# Substitutions in a nanobody designed against Spongiibacter cytochrome C

Target, cytochrome C from Spongiibacter: MSGSSLLQANESPDLIAVMGDMQRFAHKLQLSLDASNLTLADFYAHELEAAVKQASDIESYGDYPVGRLSASTLKPLVLKLETAIDSGDVSRASTAFDKLIDGCNSCHELTEHGYIHVQRSSANPYMQSFAPR

Starting nanobody (VHH), numbered sequentially along the chain: EVQLVESGGGLVQPGGSLRLSCAASGFTFSDALLSWVRQAPGKGLEWVATISDEDGIIDYVDSVKGRFTISRDNAKKSLYLQMNSLRAEDTAVYYCAAIDLDDDGDYPQSYYRGQGTLVTVSS

In silico complex, binder last:
């Protein structure tokens, strides 16, 4: 087995799979915020934070240092969103969520993947209610 | 309108020094997390240093620790990078970047990056 052909540093997570997780948790977070369900929004914010941490452990994707970019861009945005959710202010949390989406798209632009554009969606494709119970 | 304008790049010999500046406008500078990133010829972006608005939160990539110093002046809305003991591998376009964390209001854009300033370290 040759390590030189792959430059495997640490069995890094699959970036595409991590991005799928990020998208799913961000969407559910948005649906929770739209329903003013801050308890559920807090849950998905922590799941999203864990996915961002996984992305930050990835050394590179092609020539791009996606782990460092995730840590320097997405992590502070997710932490700010968590703070906004903890404050109980749904409007502030919604703004922090929009800034997080802009951060996602900024990384896509910086890595020459700007054709991948994340946006809000009001569709609920999940077998899940987001209203507070 | 957000602007980030870098300056101070140039040609310098190995072991020399340069001081980069970034003038910022159009966002709440004091609430922003500020970074320097660089791109060497033919390479991807490399994060260099980050400074937050909180005391004691400064971080550097290992290859520049002890040689580079990041600082900010909130009154002048400016970010700086003092680069000492420069090496050939420090040759790159250096970009100022900001993450606007202010969630008071309806401003959805968070990430901003300037156009860069070229630093060439060569004999």
């Amino acid at each position: 087995m040759s390590g030189s052909s792959l430059l495997q540093a640490n069995e890094s997570p699959d970036l595409i799979a991590v991005m799928g997780d990020m998208q799913r948790f961000a969407h559910k977070l948005q649906l929770s915020l739209d329903a003013s369900n801050l308890t559920l929004a807090d849950f998905y914010a922590h799941e999203l934070e864990a996915a961002v941490k996984q992305a930050s452990d990835i050394e590179s994707y092609g020539d791009y240092p996606v782990g460092r970019l995730s840590a320097s861009t997405l992590k502070p945005l997710v932490l700010k969103l968590e703070t906004a959710i903890d404050s109980g202010d749904v409007s502030r949390a919604s703004t922090a969520f929009d800034k997080l989406i802009d951060g996602c798209n900024s990384c896509h632009e910086l890595t020459e993947h700007g054709y991948i554009h994340v946006q809000r969606s009001s569709a609920n494709p999940y077998m899940q209610s987001f209203a507070p119970r | 309108e957000v602007q980030l304008v870098e300056s101070g790049g140039g040609l310098v010999q190995p072991g020399g020094s340069l001081r980069l500046s970034c003038a910022a406008s159009g966002f709440t500078f004091s609430d922003a997390l500020l970074s320097w990133v660089r791109q060497a010829p033919g390479k991807g972006l490399e994060w260099v240093a980050t400074i937050s608005d909180e005391d004691g939160i400064i971080d550097y990539v290992d290859s520049v620790k002890g040689r580079f110093t990041i600082s900010r002046d909130n009154a002048k809305k400016s970010l700086y990078l003092q680069m000492n003991s420069l090496r050939a591998e420090d040759t790159a376009v250096y970009y100022c970047a900001a993450i606007d964390l202010d969630d008071d209001g309806d401003y959805p854009q968070s990430y901003y990056r300037g156009q860069g300033t070229l630093v060439t370290v060569s004999s």

All structures and effects on binding reported here were computed by a predictive model, and none was measured at the bench.

1. Ile99Val/Tyr111Phe gave a large predicted loss against the starting design. In the binder's CDR3, Ile99 had rested against target Thr73 and Leu77, while Tyr111 had contacted target Ser106 and Leu110 and made a backbone hydrogen bond to Asp102. The variant could not be placed reliably, and this trial did not separate the two substitutions.

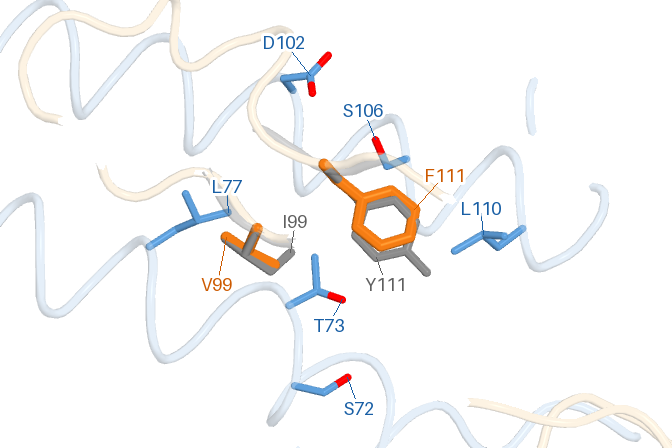
Ile99Val/Tyr111Phe overlaid on the earlier pose near target Thr73, Leu77, Ser106 and Leu110, with old side chains gray, new ones orange and target residues blue. Only one of the repeated predictions is pictured each time, with dashes for its possible hydrogen bonds; only those that persist from model to model count as bonds in the text.

2. Ile99Ser ranked far lower than the starting design. No dependable binding mode emerged. Serine is small and polar, so it probably could not replace isoleucine's hydrophobic contact with the target helix bearing Thr73 and Leu77.

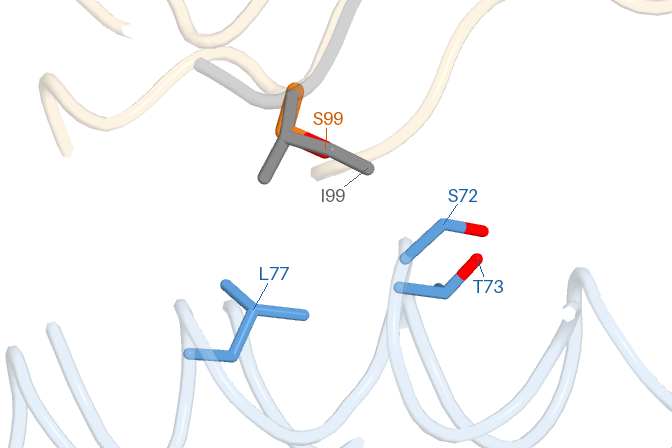
Ile99Ser overlaid on the earlier pose beside target Ser72, Thr73 and Leu77.

3. With Ser110Asn/Tyr111Leu, the modelled interaction got weaker. Binder Ser110 had sat against target Lys99, hydrogen bonding to its backbone, and both replaced residues had bonded through their own backbones to target Asp102. The new arrangement was uncertain, leaving either the bulkier asparagine or the missing aromatic ring as a possible cause.

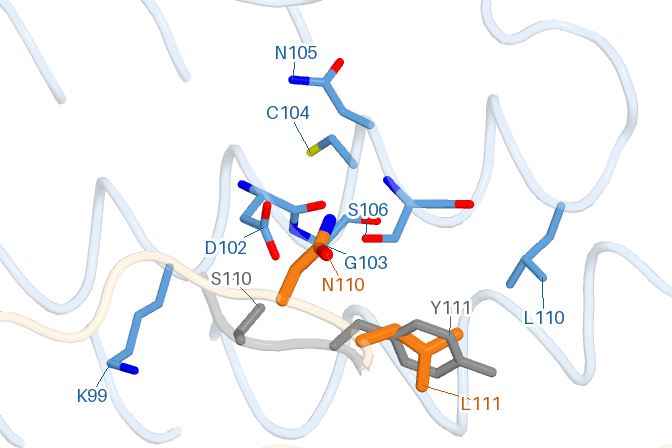
Ser110Asn/Tyr111Leu overlaid on the earlier pose near target Lys99, Asp102, Ser106 and Leu110.

4. Asp103Glu was expected to reduce affinity. The CDR3 aspartate had formed a salt bridge with target Arg92 and lain against Ala96. Glutamate kept the charge, so its extra length may have fitted poorly, although the variant's pose was too uncertain to confirm this.

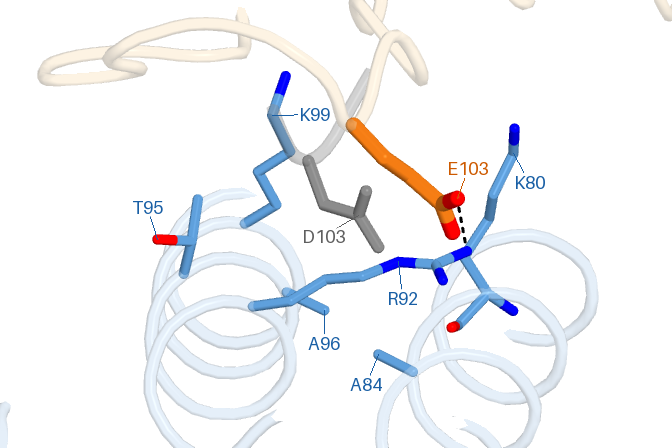
Asp103Glu among target Lys80, Arg92, Thr95 and Ala96.

5. Leu101Ala/Gln109Tyr produced a large predicted loss. Binder Leu101 had covered target Pro76, Leu77 and Lys80, while binder Gln109 had contacted target Asp102 and made a backbone hydrogen bond to Lys99. Removing most of the leucine side chain was a plausible cause, but the model settled on no reliable complex and the tyrosine may have contributed.

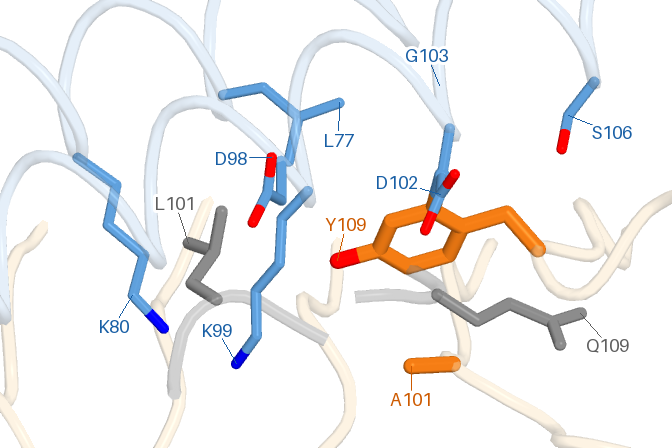
Leu101Ala/Gln109Tyr with target Leu77, Lys80, Lys99 and Asp102.

6. Leu33Ser produced a large predicted gain and became the incumbent. This CDR1 position touched target Pro76 both before and after, but binder Ser110 gained a hydrogen bond to the backbone of target Gly103. The smaller side chain may have let CDR3 settle more closely against the target.

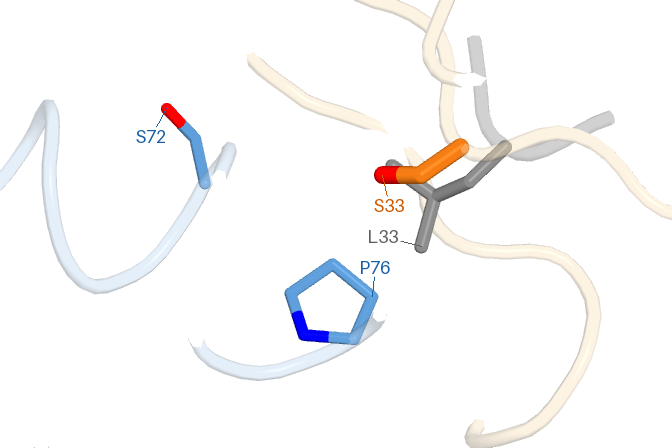
Leu33Ser beside target Ser72 and Pro76.

7. Gly56Asp/Tyr107Asn ranked higher, and both substitutions were carried forward with Ser33. Binder Tyr107 had only grazed target Thr95 and Lys99, whereas Asn107 made a backbone hydrogen bond to Lys99. Target Lys80 gained a backbone hydrogen bond from binder Leu101 and exchanged its packing with binder Asp103 for a salt bridge, while binder Thr50 drew back from target Ser72. Position 56 in CDR2 made no consistent contact in either form. The contacts thus pointed toward Asn107, but its effect was not isolated.

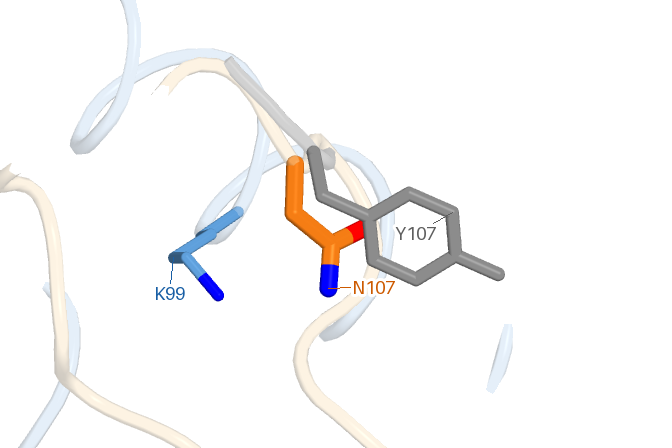
Tyr107Asn beside target Lys99.

8. Ser33Leu/Asp103Val weakened the modelled interaction relative to the new incumbent. Binder Val103 lay against target Lys80, Arg92, Thr95 and Ala96 but could not form aspartate's salt bridges, and binder Leu101 and Asp102 lost their backbone hydrogen bonds. New bonds to target Arg68 did not compensate. Binder Leu33 still touched target Pro76, yet it reversed the substitution of trial 6, so valine could not be assigned the loss.

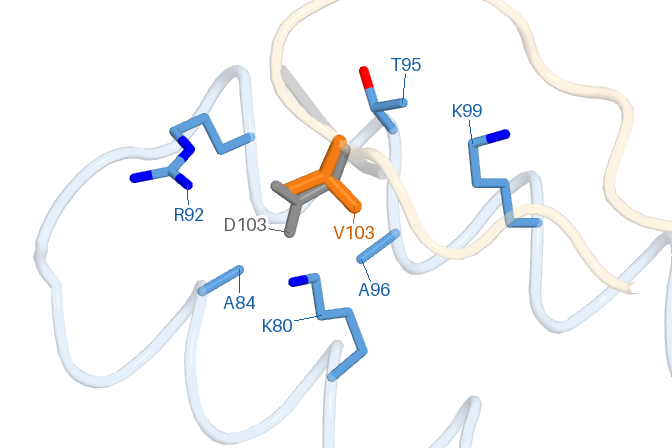
Asp103Val among target Lys80, Arg92, Thr95 and Ala96.

9. Thr50His/Asp100Ile was expected to reduce affinity sharply. In CDR2, His50 reached target Leu69 and hydrogen bonded to Ser72, which threonine had scarcely met. Binder Ile100, however, lost both the salt bridge and the backbone hydrogen bond to target Lys99 and only brushed Leu77. The nanobody shifted, pulling framework Leu45 and Trp47 off target Leu110 and Arg68, respectively. Losing the hold on Lys99 probably outweighed the histidine's new contacts.

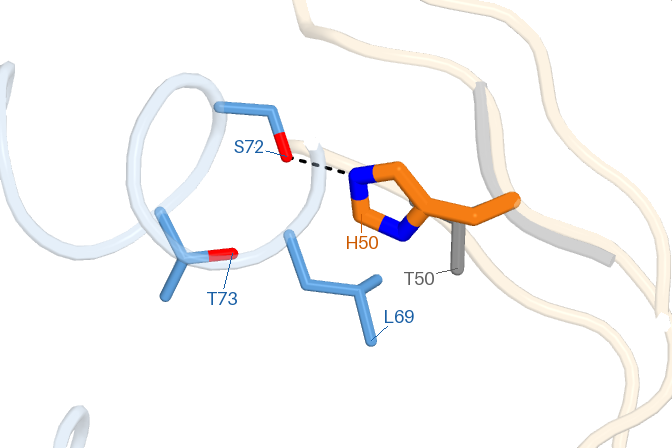
Thr50His near target Leu69, Ser72 and Thr73, with the old binder overlaid on the new pose.

10. Asp103Thr/Gln109Arg ranked about level with the incumbent, which was retained. Binder Thr103 stayed against target Lys80 and Arg92 without the salt bridges, and binder Leu101 and Asp102 again lost backbone hydrogen bonds. Arg109 reproduced glutamine's contacts with target Lys99 and Asp102. Unless the substitutions offset each other, a charge at binder position 103 was dispensable.

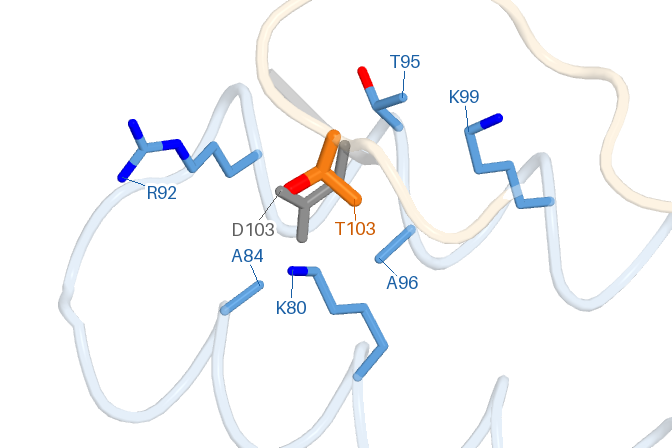
Asp103Thr among target Lys80, Arg92, Thr95 and Ala96.

11. Leu101Gln/Asp106Asn made the modelled interaction much weaker. Binder Gln101 still met target Pro76 and Lys80 but lost the Leu77 contact and the backbone hydrogen bond to Lys80, whose salt bridge with binder Asp103 also disappeared. Binder position 106 only skimmed target Thr95 in either form. A polar amide on a hydrophobic patch was the likelier explanation.

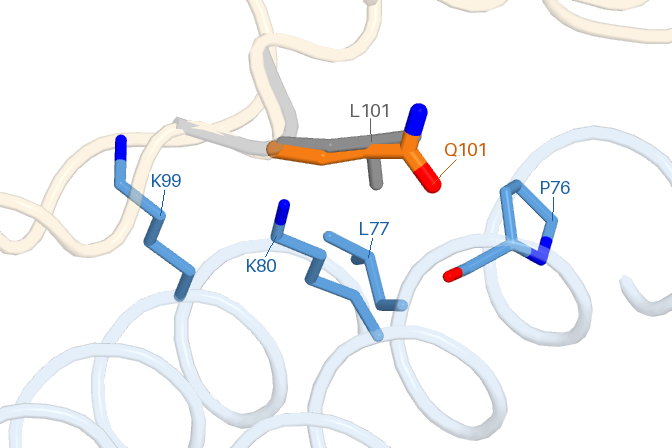
Leu101Gln with target Pro76, Leu77, Lys80 and Lys99.

12. Tyr111Phe left predicted affinity essentially unchanged and was not adopted. Phenylalanine preserved the backbone hydrogen bond to target Asp102 and the contacts with Ser106 and Leu110, so the hydroxyl appeared unnecessary. This suggested that Ile99Val had driven the loss in trial 1, although the background differed.

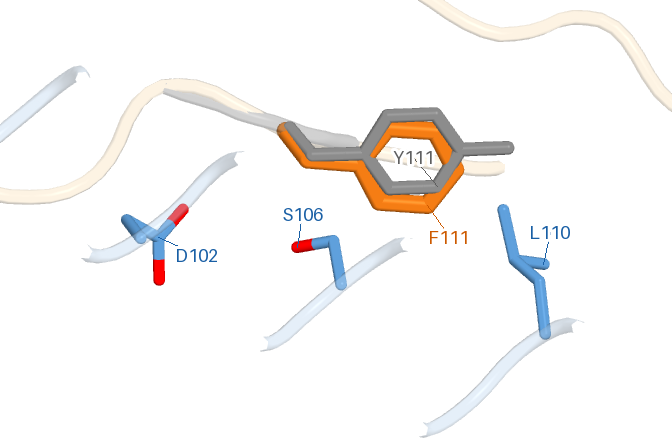
Tyr111Phe against target Asp102, Ser106 and Leu110.

13. Asp106Ser brought neither a clear predicted gain nor a loss, and the incumbent stayed. Serine, like aspartate, hardly reached target Thr95. The salt bridge between binder Asp103 and target Lys80 vanished at no evident cost. Both observations supported Leu101Gln as the main liability in trial 11.

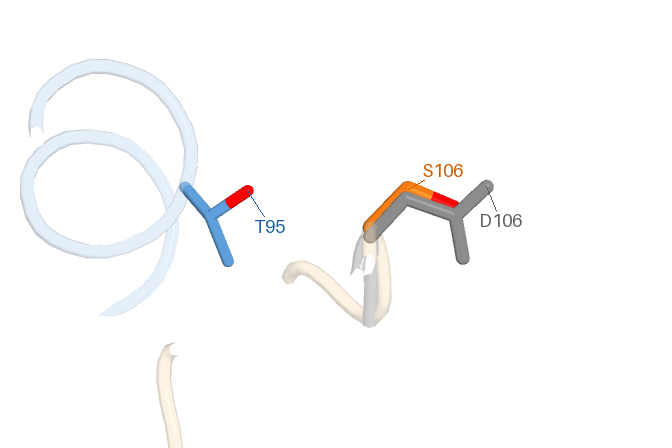
Asp106Ser near target Thr95.

14. Tyr111Arg ranked far lower. Arginine formed a salt bridge with target Glu109 and a hydrogen bond to the backbone of Asn105, but gave up the contact with Leu110. Binder Leu101 and Asp103 also lost their bonds to target Lys80. The added polar contacts apparently could not replace an aromatic ring lying against leucine.

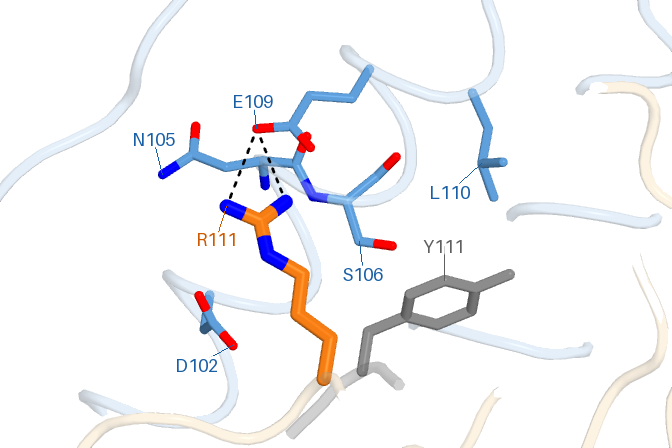
Tyr111Arg with target Asp102, Asn105, Ser106, Glu109 and Leu110.

15. Asp100Glu resulted in a large predicted loss. Glutamate kept the salt bridge to target Lys99 but not the backbone hydrogen bond. As in trial 9, the nanobody moved: its Trp47 left target Arg68 for Tyr64 and Pro65, and its Ile99 came away from target Leu77. Charge alone seemed insufficient, with aspartate's shorter reach probably allowing side chain and backbone to engage the lysine together.

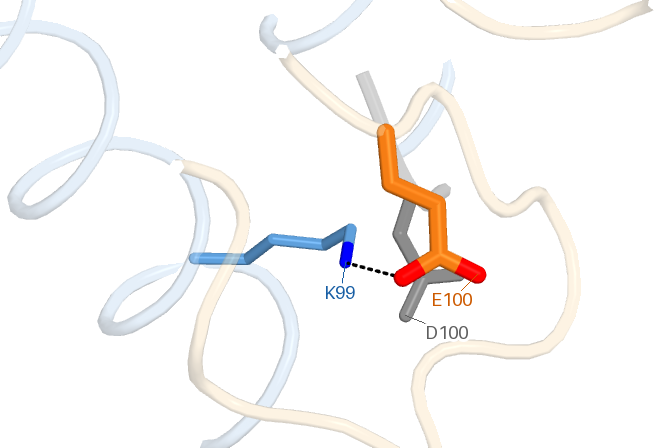
Asp100Glu beside target Lys99.

16. With Leu101Phe, the modelled interaction was about as strong as before, and the incumbent was kept. The ring covered target Pro76, Leu77 and Lys80 and also reached Thr73, though the backbone hydrogen bond to Lys80 was lost. The pose shifted, and binder Asp31 replaced Asp103 as that lysine's salt-bridge partner. Set beside the alanine and glutamine variants, this suggested that hydrophobic bulk mattered more here than exact shape.

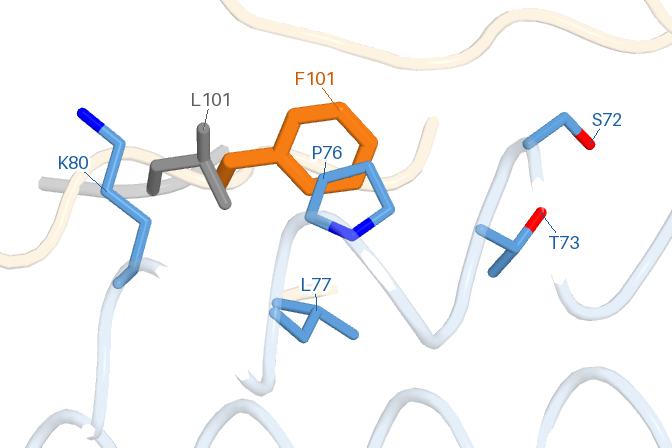
Leu101Phe against target Thr73, Pro76, Leu77 and Lys80.

17. Ser110Asn/Tyr111Leu, now made on the incumbent, was expected to reduce affinity greatly. Binder Ser110 had nestled against target Leu77 and Lys99, hydrogen bonding to Asp102 and the backbones of Lys99 and Gly103, while binder Tyr111 had covered target Ser106 and Leu110. As in trial 3, no trustworthy pose was obtained. Asparagine may have crowded the serine's site, but its effect could not be separated from that of the leucine.

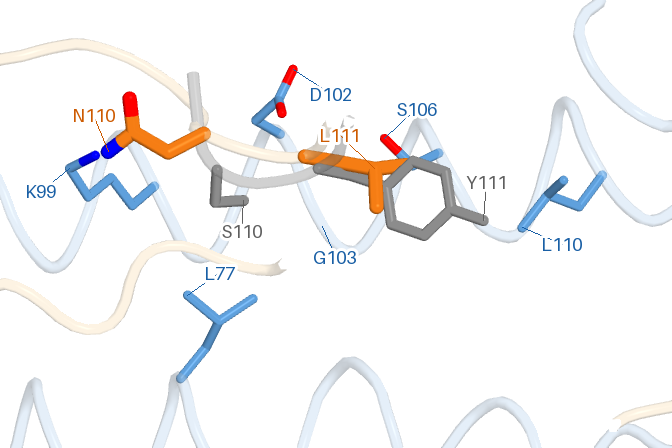
Ser110Asn/Tyr111Leu overlaid on the earlier pose near target Leu77, Lys99, Asp102, Gly103 and Leu110.

The best design overall was the incumbent from trial 7, Leu33Ser/Gly56Asp/Tyr107Asn, which ranked far higher than the start and had a confidently predicted interface.

Final nanobody: EVQLVESGGGLVQPGGSLRLSCAASGFTFSDASLSWVRQAPGKGLEWVATISDEDDIIDYVDSVKGRFTISRDNAKKSLYLQMNSLRAEDTAVYYCAAIDLDDDGDNPQSYYRGQGTLVTVSS

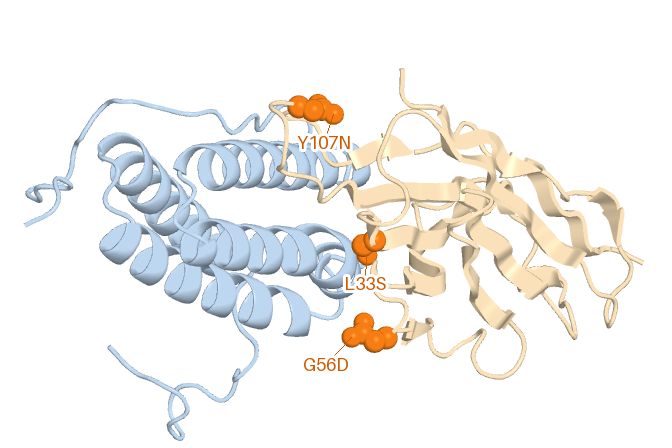
The final complex, with the target pale blue, the binder pale orange and side chains differing from the start as orange spheres.

The predictions favored a binder whose CDR3 combined hydrophobic packing around target Leu77 with backbone hydrogen bonds to target Lys99 and Asp102, flanked by framework Leu45 and Trp47 on target Leu110 and Arg68. On the binder, they favored isoleucine at 99, aspartate at 100, a large hydrophobic residue such as leucine or phenylalanine at 101, and tyrosine or phenylalanine at 111. Serine was preferred to leucine at 33, while support for Ser110, Asn107 and Asp56 came only from paired substitutions. Position 106 accepted serine, and Thr103 and Arg109 were tolerated together. The predictions argued against shrinking residue 99, lengthening the aspartates at 100 or 103, making 101 small or polar, and trading the ring at 111 for arginine, even when that added a salt bridge.